# Designing a minibinder against Bacillus subtilis YaaT

The target is the PSP1 C-terminal domain of stage 0 sporulation protein YaaT from Bacillus subtilis.

Target sequence: RKVIRVADDRDLLIVEENKQEALSAFDICQKKVIEHGLDMKLVDVEFTFDRNKVIFYFTADGRVDFRELVKDLASIFKTRIELRQI

Starting binder sequence: SRRRLREEADEALSRAARRIQRNGSDEEYELFRRFFRAFRRFLDYGDEEPVEEIGRLAREIARLSGNPELLSLLEIFRELRSQ

Predicted structure:
Amino acid sequence: RKVIRVADDRDLLIVEENKQEALSAFDICQKKVIEHGLDMKLVDVEFTFDRNKVIFYFTADGRVDFRELVKDLASIFKTRIELRQI
Amino acid sequence: SRRRLREEADEALSRAARRIQRNGSDEEYELFRRFFRAFRRFLDYGDEEPVEEIGRLAREIARLSGNPELLSLLEIFRELRSQ
């Protein structure tokens, strides 16, 4: 008897859910950036496929002290936070 | 090589992002965000679905900003696709 796996359809649903959560995470992070007065612009957010990490892509014209931002994001998302400068 | 082209693409993206952060309008910023996401889908996953979108976004940003960096990316993009 063949085991029918719905891999493609389920994988597409997971990818879509991760995209929707990334959109929400973008909005949350942008509000926190404004709240902390950080001189940076958030460009994109991506959850890794396994959801062990969320990556926030940003640009800045200098060094940014994002220690408080990372604390807030880690508290909200309960996962590893990576900020990656473009 | 493919590795060198990817490094050149990443550097051009970084320069464009910094210019938009310093001097870009909200419209340019939102267009760049769409461009960045589409371009990374291609770079990271080989996703060719957004090829036309990438071209259109780069040209619109260049028109609004006078910033040719994203047009140079289209040449790099075409080279990466040919490999």

All structures and effects on binding described here are computed predictions, not laboratory measurements.

## The first helix beside target Thr59

The first candidate, Ala17Gly/Arg18Lys/Gln21Gly, ranks about level with the starting design, which remains the current lead. Binder Ala17 rests against target Thr59 and Ile86, whereas glycine only grazes Thr59. Binder position 18 makes light contact as either arginine or lysine. Removing the Gln21 side chain costs a hydrogen bond to target Asp39 and packing against Lys41, Thr59 and Ala60, although the glycine backbone hydrogen-bonds to target Lys41. Losses and gains may offset each other.

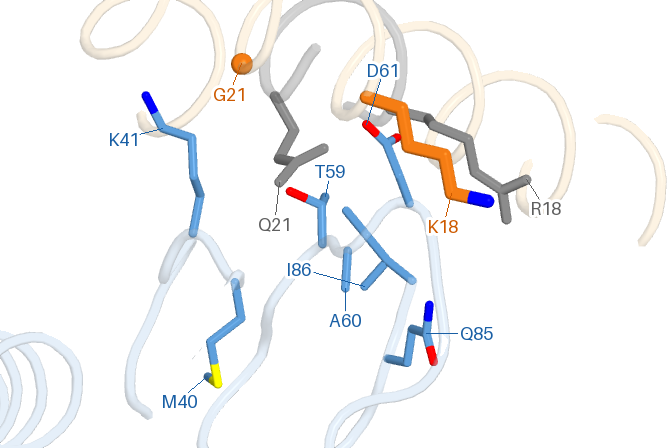
Gln21Gly and Arg18Lys near target Lys41, Thr59, Ala60 and Asp61, with old side chains in gray, new ones in orange and target residues in blue. These views use one predicted model apiece and draw its polar contacts as dashes; some don't hold up in repeat predictions, and the text doesn't count them.

## Aromatic residues of the second helix

Phe32Trp scores far below the current lead and is discarded. Binder Phe32 lies against Val43 on a target strand, and with tryptophan the binder cannot be placed reliably. The larger indole ring probably does not fit the available space.

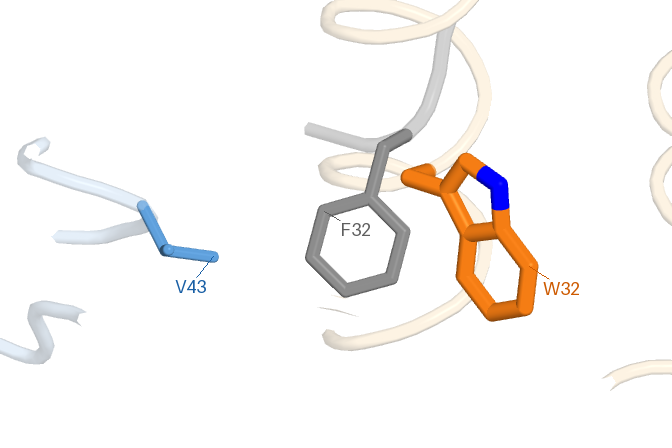
Phe32Trp beside target Val43.

With Tyr29Phe, the modelled interface improves, and this candidate becomes the current lead. Binder Tyr29 leans on target Lys41 and hydrogen-bonds to the backbone of Leu42. Phenylalanine gives up that bond but contacts both Lys41 and Thr59, while binder Phe32 gains contact with target Ile86. Losing the hydroxyl may let the rings settle more snugly, suggesting that packing can be worth more than a hydrogen bond.

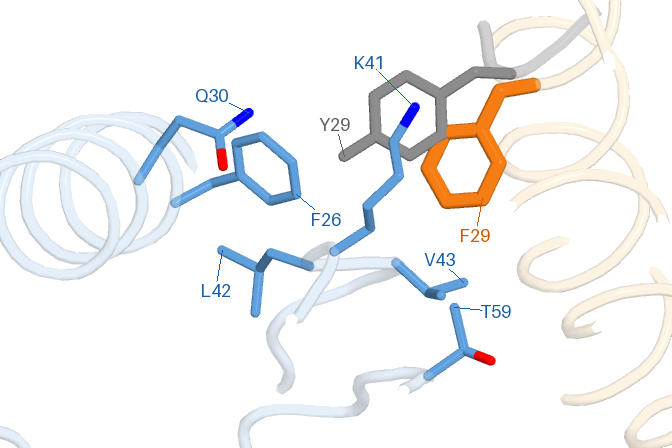
Tyr29Phe with target Lys41, Leu42, Val43 and Thr59.

## The first helix and the target's acidic loops

Ala17Asn is predicted to weaken binding greatly. The binder's alanine methyl group sits against target Thr59 and Ile86, and asparagine leaves no dependable model of the complex. A larger, polar amide is probably hard to bury in this close, partly hydrophobic spot.

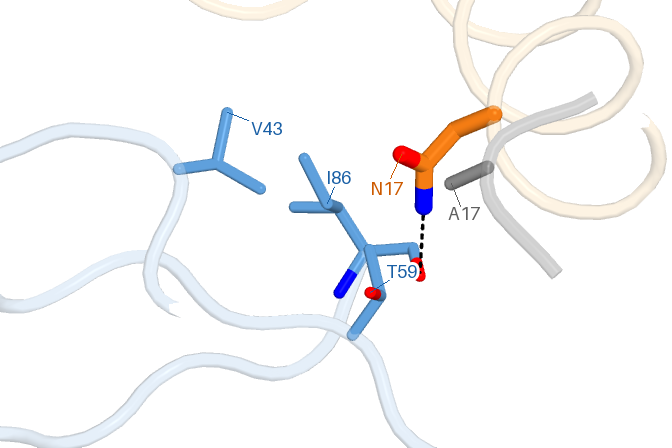
Ala17Asn near target Val43, Thr59 and Ile86.

Ala17Gly on its own scores about the same as the current lead and is not kept. Glycine loses the contact with target Ile86 and only brushes Thr59. Set beside the asparagine result, this suggests that smallness matters more at binder position 17 than the contacts of the methyl group.

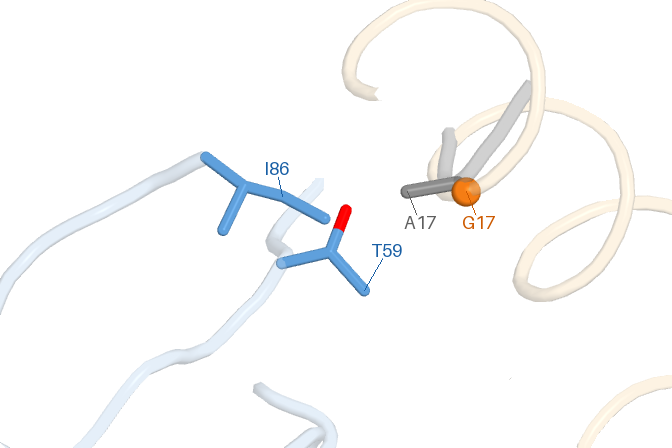
Ala17Gly beside target Thr59 and Ile86.

The next candidate, Arg18Asn, ranks worse. Both side chains merely skim target Thr59, Ala60 and Ile86, so their direct contacts do not explain the result. Elsewhere, binder Ser14 loses its hydrogen bond to the backbone of target Ile86, and binder Ala17 and Phe29 no longer press against target Thr59. The substitution may therefore disturb how the binder sits.

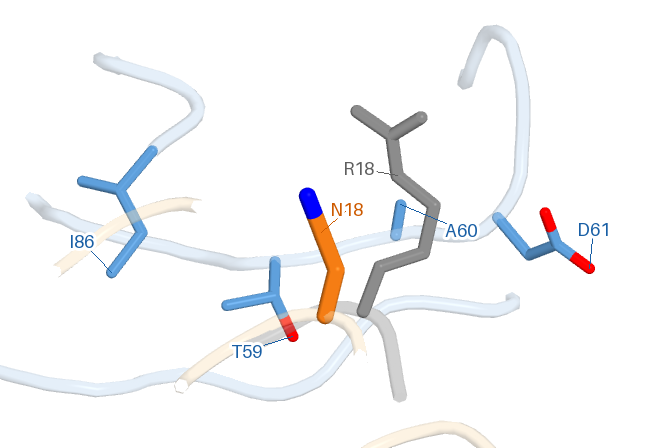
Arg18Asn with target Thr59, Ala60, Asp61 and Ile86.

Gln21Tyr leaves predicted binding essentially unchanged. In the current lead, Gln21 lies against target Lys41, Thr59 and Ala60. Tyrosine extends this patch to Met40 and Asp61 and hydrogen-bonds to the side chain and backbone of target Asp39. However, the binder loses the Ser14 hydrogen bond, the packing of Ala17 against target Thr59, and the salt bridge from Arg22 to target Asp61. The ring seems to gain contacts at its neighbours' expense, and it is not carried forward.

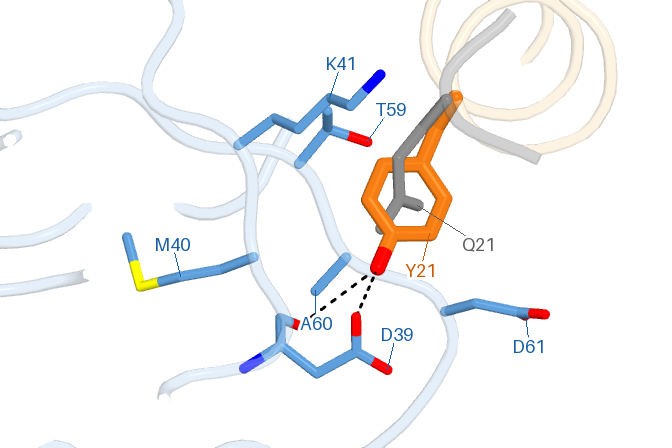
Gln21Tyr among target Asp39, Met40, Lys41, Thr59, Ala60 and Asp61.

Arg18Lys/Gln21Ala/Arg59Glu ranks alongside the current lead and does not replace it. Binder Ala21 reaches only target Lys41, Lys18 makes glancing contacts, and binder position 59, on the third helix, has no lasting contact before or after. Binder Arg40 gains salt bridges to target Asp44 and Glu46, while binder Phe29 and Phe32 lose their respective contacts with target Thr59 and Ile86. Polar gains may balance the lost packing.

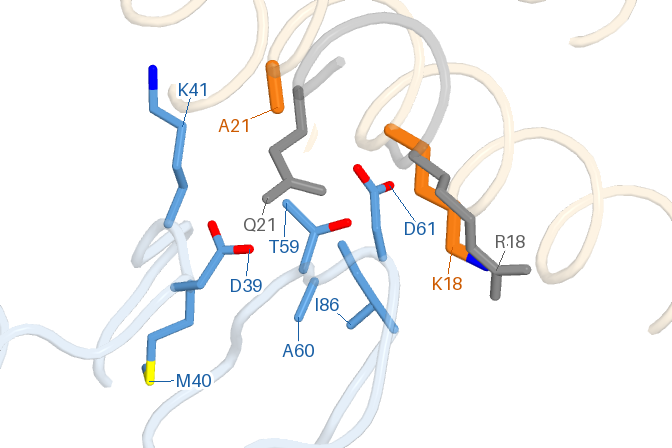
Gln21Ala and Arg18Lys near target Lys41, Thr59, Ala60 and Asp61.

Glu11Arg/Arg18Lys/Gln21Lys scores above the current lead and takes its place. Binder Lys21 keeps glutamine's contacts, extends to target Asp39 and Met40, and forms salt bridges with target Asp39 and Asp61. Lysine suits this site because its long hydrocarbon stem can pack while its positive tip meets the acidic loops. Binder position 11 still makes no stable contact, and Lys18 touches the target only lightly. The contacts make Lys21 a plausible contributor, but the gain belongs to the three substitutions together.

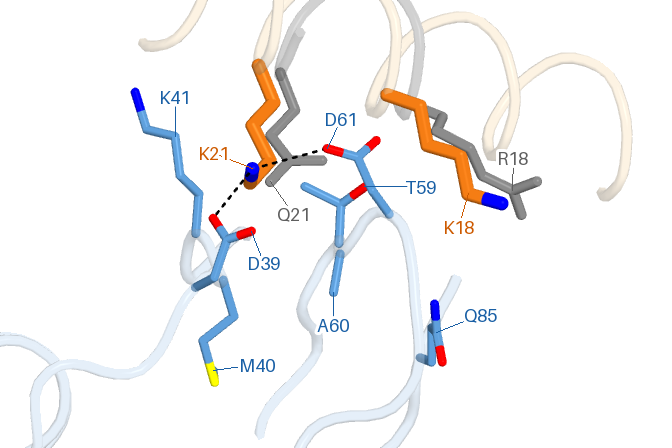
Gln21Lys and Arg18Lys with target Asp39, Met40, Lys41, Thr59 and Asp61.

In this new background, Ala17Gly ranks slightly better and joins the current lead. Glycine again trades packing against target Thr59 and Ile86 for a faint touch on Thr59, but now the backbone of binder Lys18 hydrogen-bonds to that threonine. Removing the methyl group may let the helix approach more closely. The same substitution is neutral in the earlier background, so its small benefit appears to depend on the surrounding sequence.

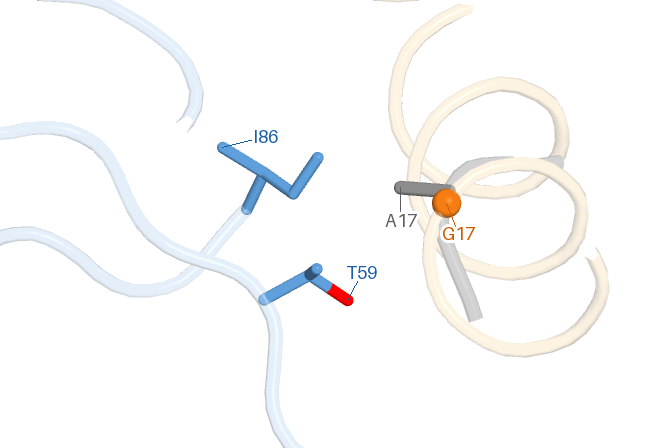
Ala17Gly facing target Thr59 and Ile86.

Ser14Ala makes no appreciable difference to the ranking, and serine stays. Alanine cannot form serine's side-chain hydrogen bond to the backbone of target Ile86 and scarcely reaches that residue, while binder Lys18 gains contact with target Asp61. The bond seems either dispensable or compensated.

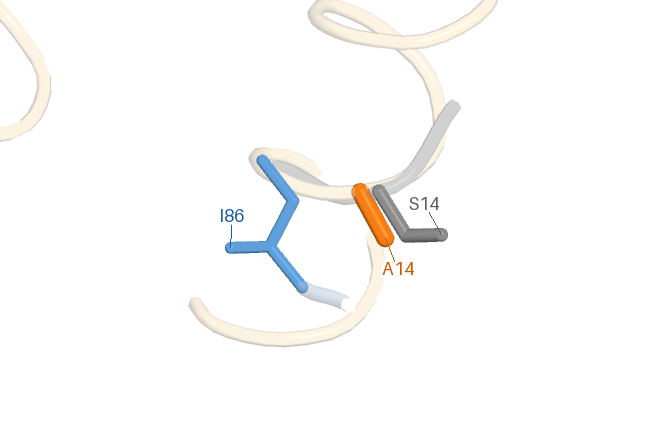
Ser14Ala next to target Ile86.

## The second helix at target Phe26 and Val43

With Arg33His, the modelled interface deteriorates sharply. Binder Arg33 lies across target Phe26 and Val43 and hydrogen-bonds to the Val43 backbone. Histidine yields no trustworthy bound arrangement, probably because its short, rigid side chain cannot reproduce that combination of reach and bonding.

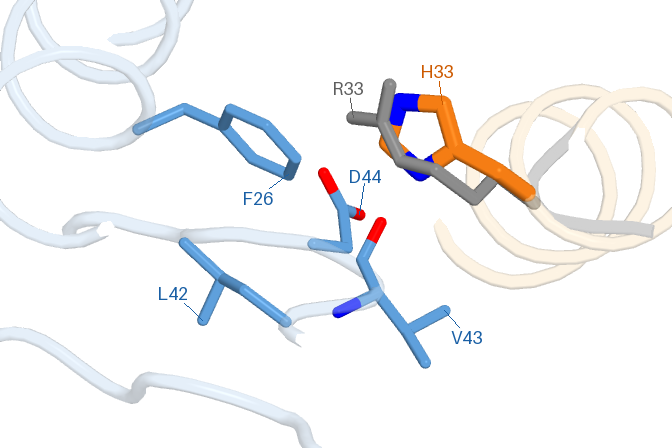
Arg33His near target Phe26, Leu42, Val43 and Asp44.

Arg33Met also ranks far worse, so arginine is retained. The binder's placement is again uncertain, leaving no new contacts to interpret. Methionine resembles arginine's flexible, nonpolar stem but has neither its charge nor its hydrogen-bond donors. Together, the two substitutions suggest that the guanidinium group, held far enough out to reach the target backbone, is important.

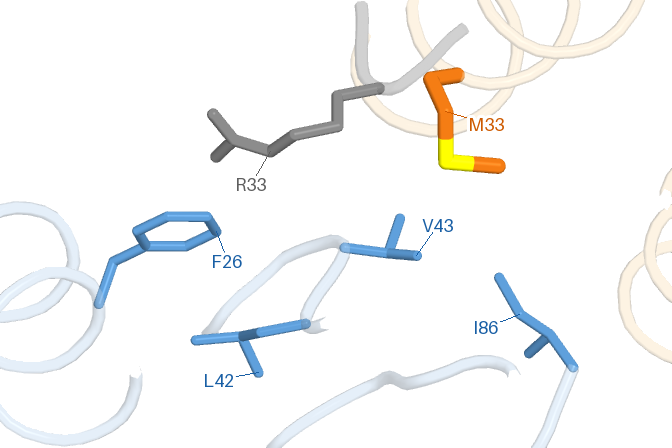
Arg33Met with target Phe26, Leu42, Val43 and Ile86.

## The acidic loops and positions outside the interface

Ala12Leu/Lys21Ala/Leu71Val scores on a par with the current lead and is not adopted. Binder positions 12 and 71, on the first and fourth helices, make no persistent target contact in either form. Binder Ala21 retains only the contact with target Lys41, giving up the salt bridges to Asp39 and Asp61. The backbone bond from binder Lys18 to target Thr59 also disappears, while binder Arg37 gains a hydrogen bond to the backbone of target Val45. Either other changes compensate, or the Lys21 salt bridges matter less than their appearance suggests.

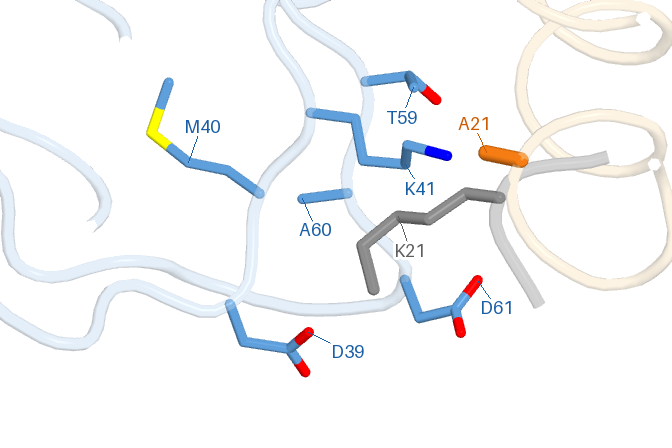
Lys21Ala among target Asp39, Lys41, Thr59 and Asp61.

## The interface as a whole

The best design carries Glu11Arg/Ala17Gly/Arg18Lys/Gln21Lys/Tyr29Phe. It ranks far better than the starting design, and its interface is predicted with confidence.

Final binder sequence: SRRRLREEADRALSRAGKRIKRNGSDEEFELFRRFFRAFRRFLDYGDEEPVEEIGRLAREIARLSGNPELLSLLEIFRELRSQ

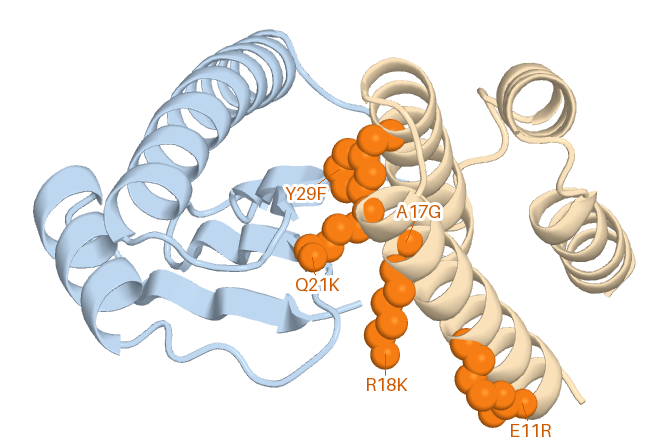
The final complex, with the target in pale blue, the binder in pale orange and side chains that differ from the start as orange spheres.

The predictions favor a second helix that lays phenylalanines across the target's strands. Binder Phe29, preferred over tyrosine, covers target Lys41 and Thr59, and binder Phe32 covers target Val43 and Ile86. Binder Arg33 appears to anchor this face by combining packing with a bond to the target backbone. Binder Phe36 contacts target Val43, Asp44, Tyr57 and Ile86, while binder Arg37 and Tyr45 pair with target Asp44 and Glu46, respectively, although no candidate tests these three positions.

On the first helix, the predictions favor glycine or alanine at position 17 and a long, basic side chain at 18. Position 21 is more permissive: lysine complements the acidic loops, but candidates with tyrosine, alanine or glycine there hold their rank. The choices to avoid are asparagine at 17 or 18, tryptophan at 32, and histidine or methionine in place of Arg33.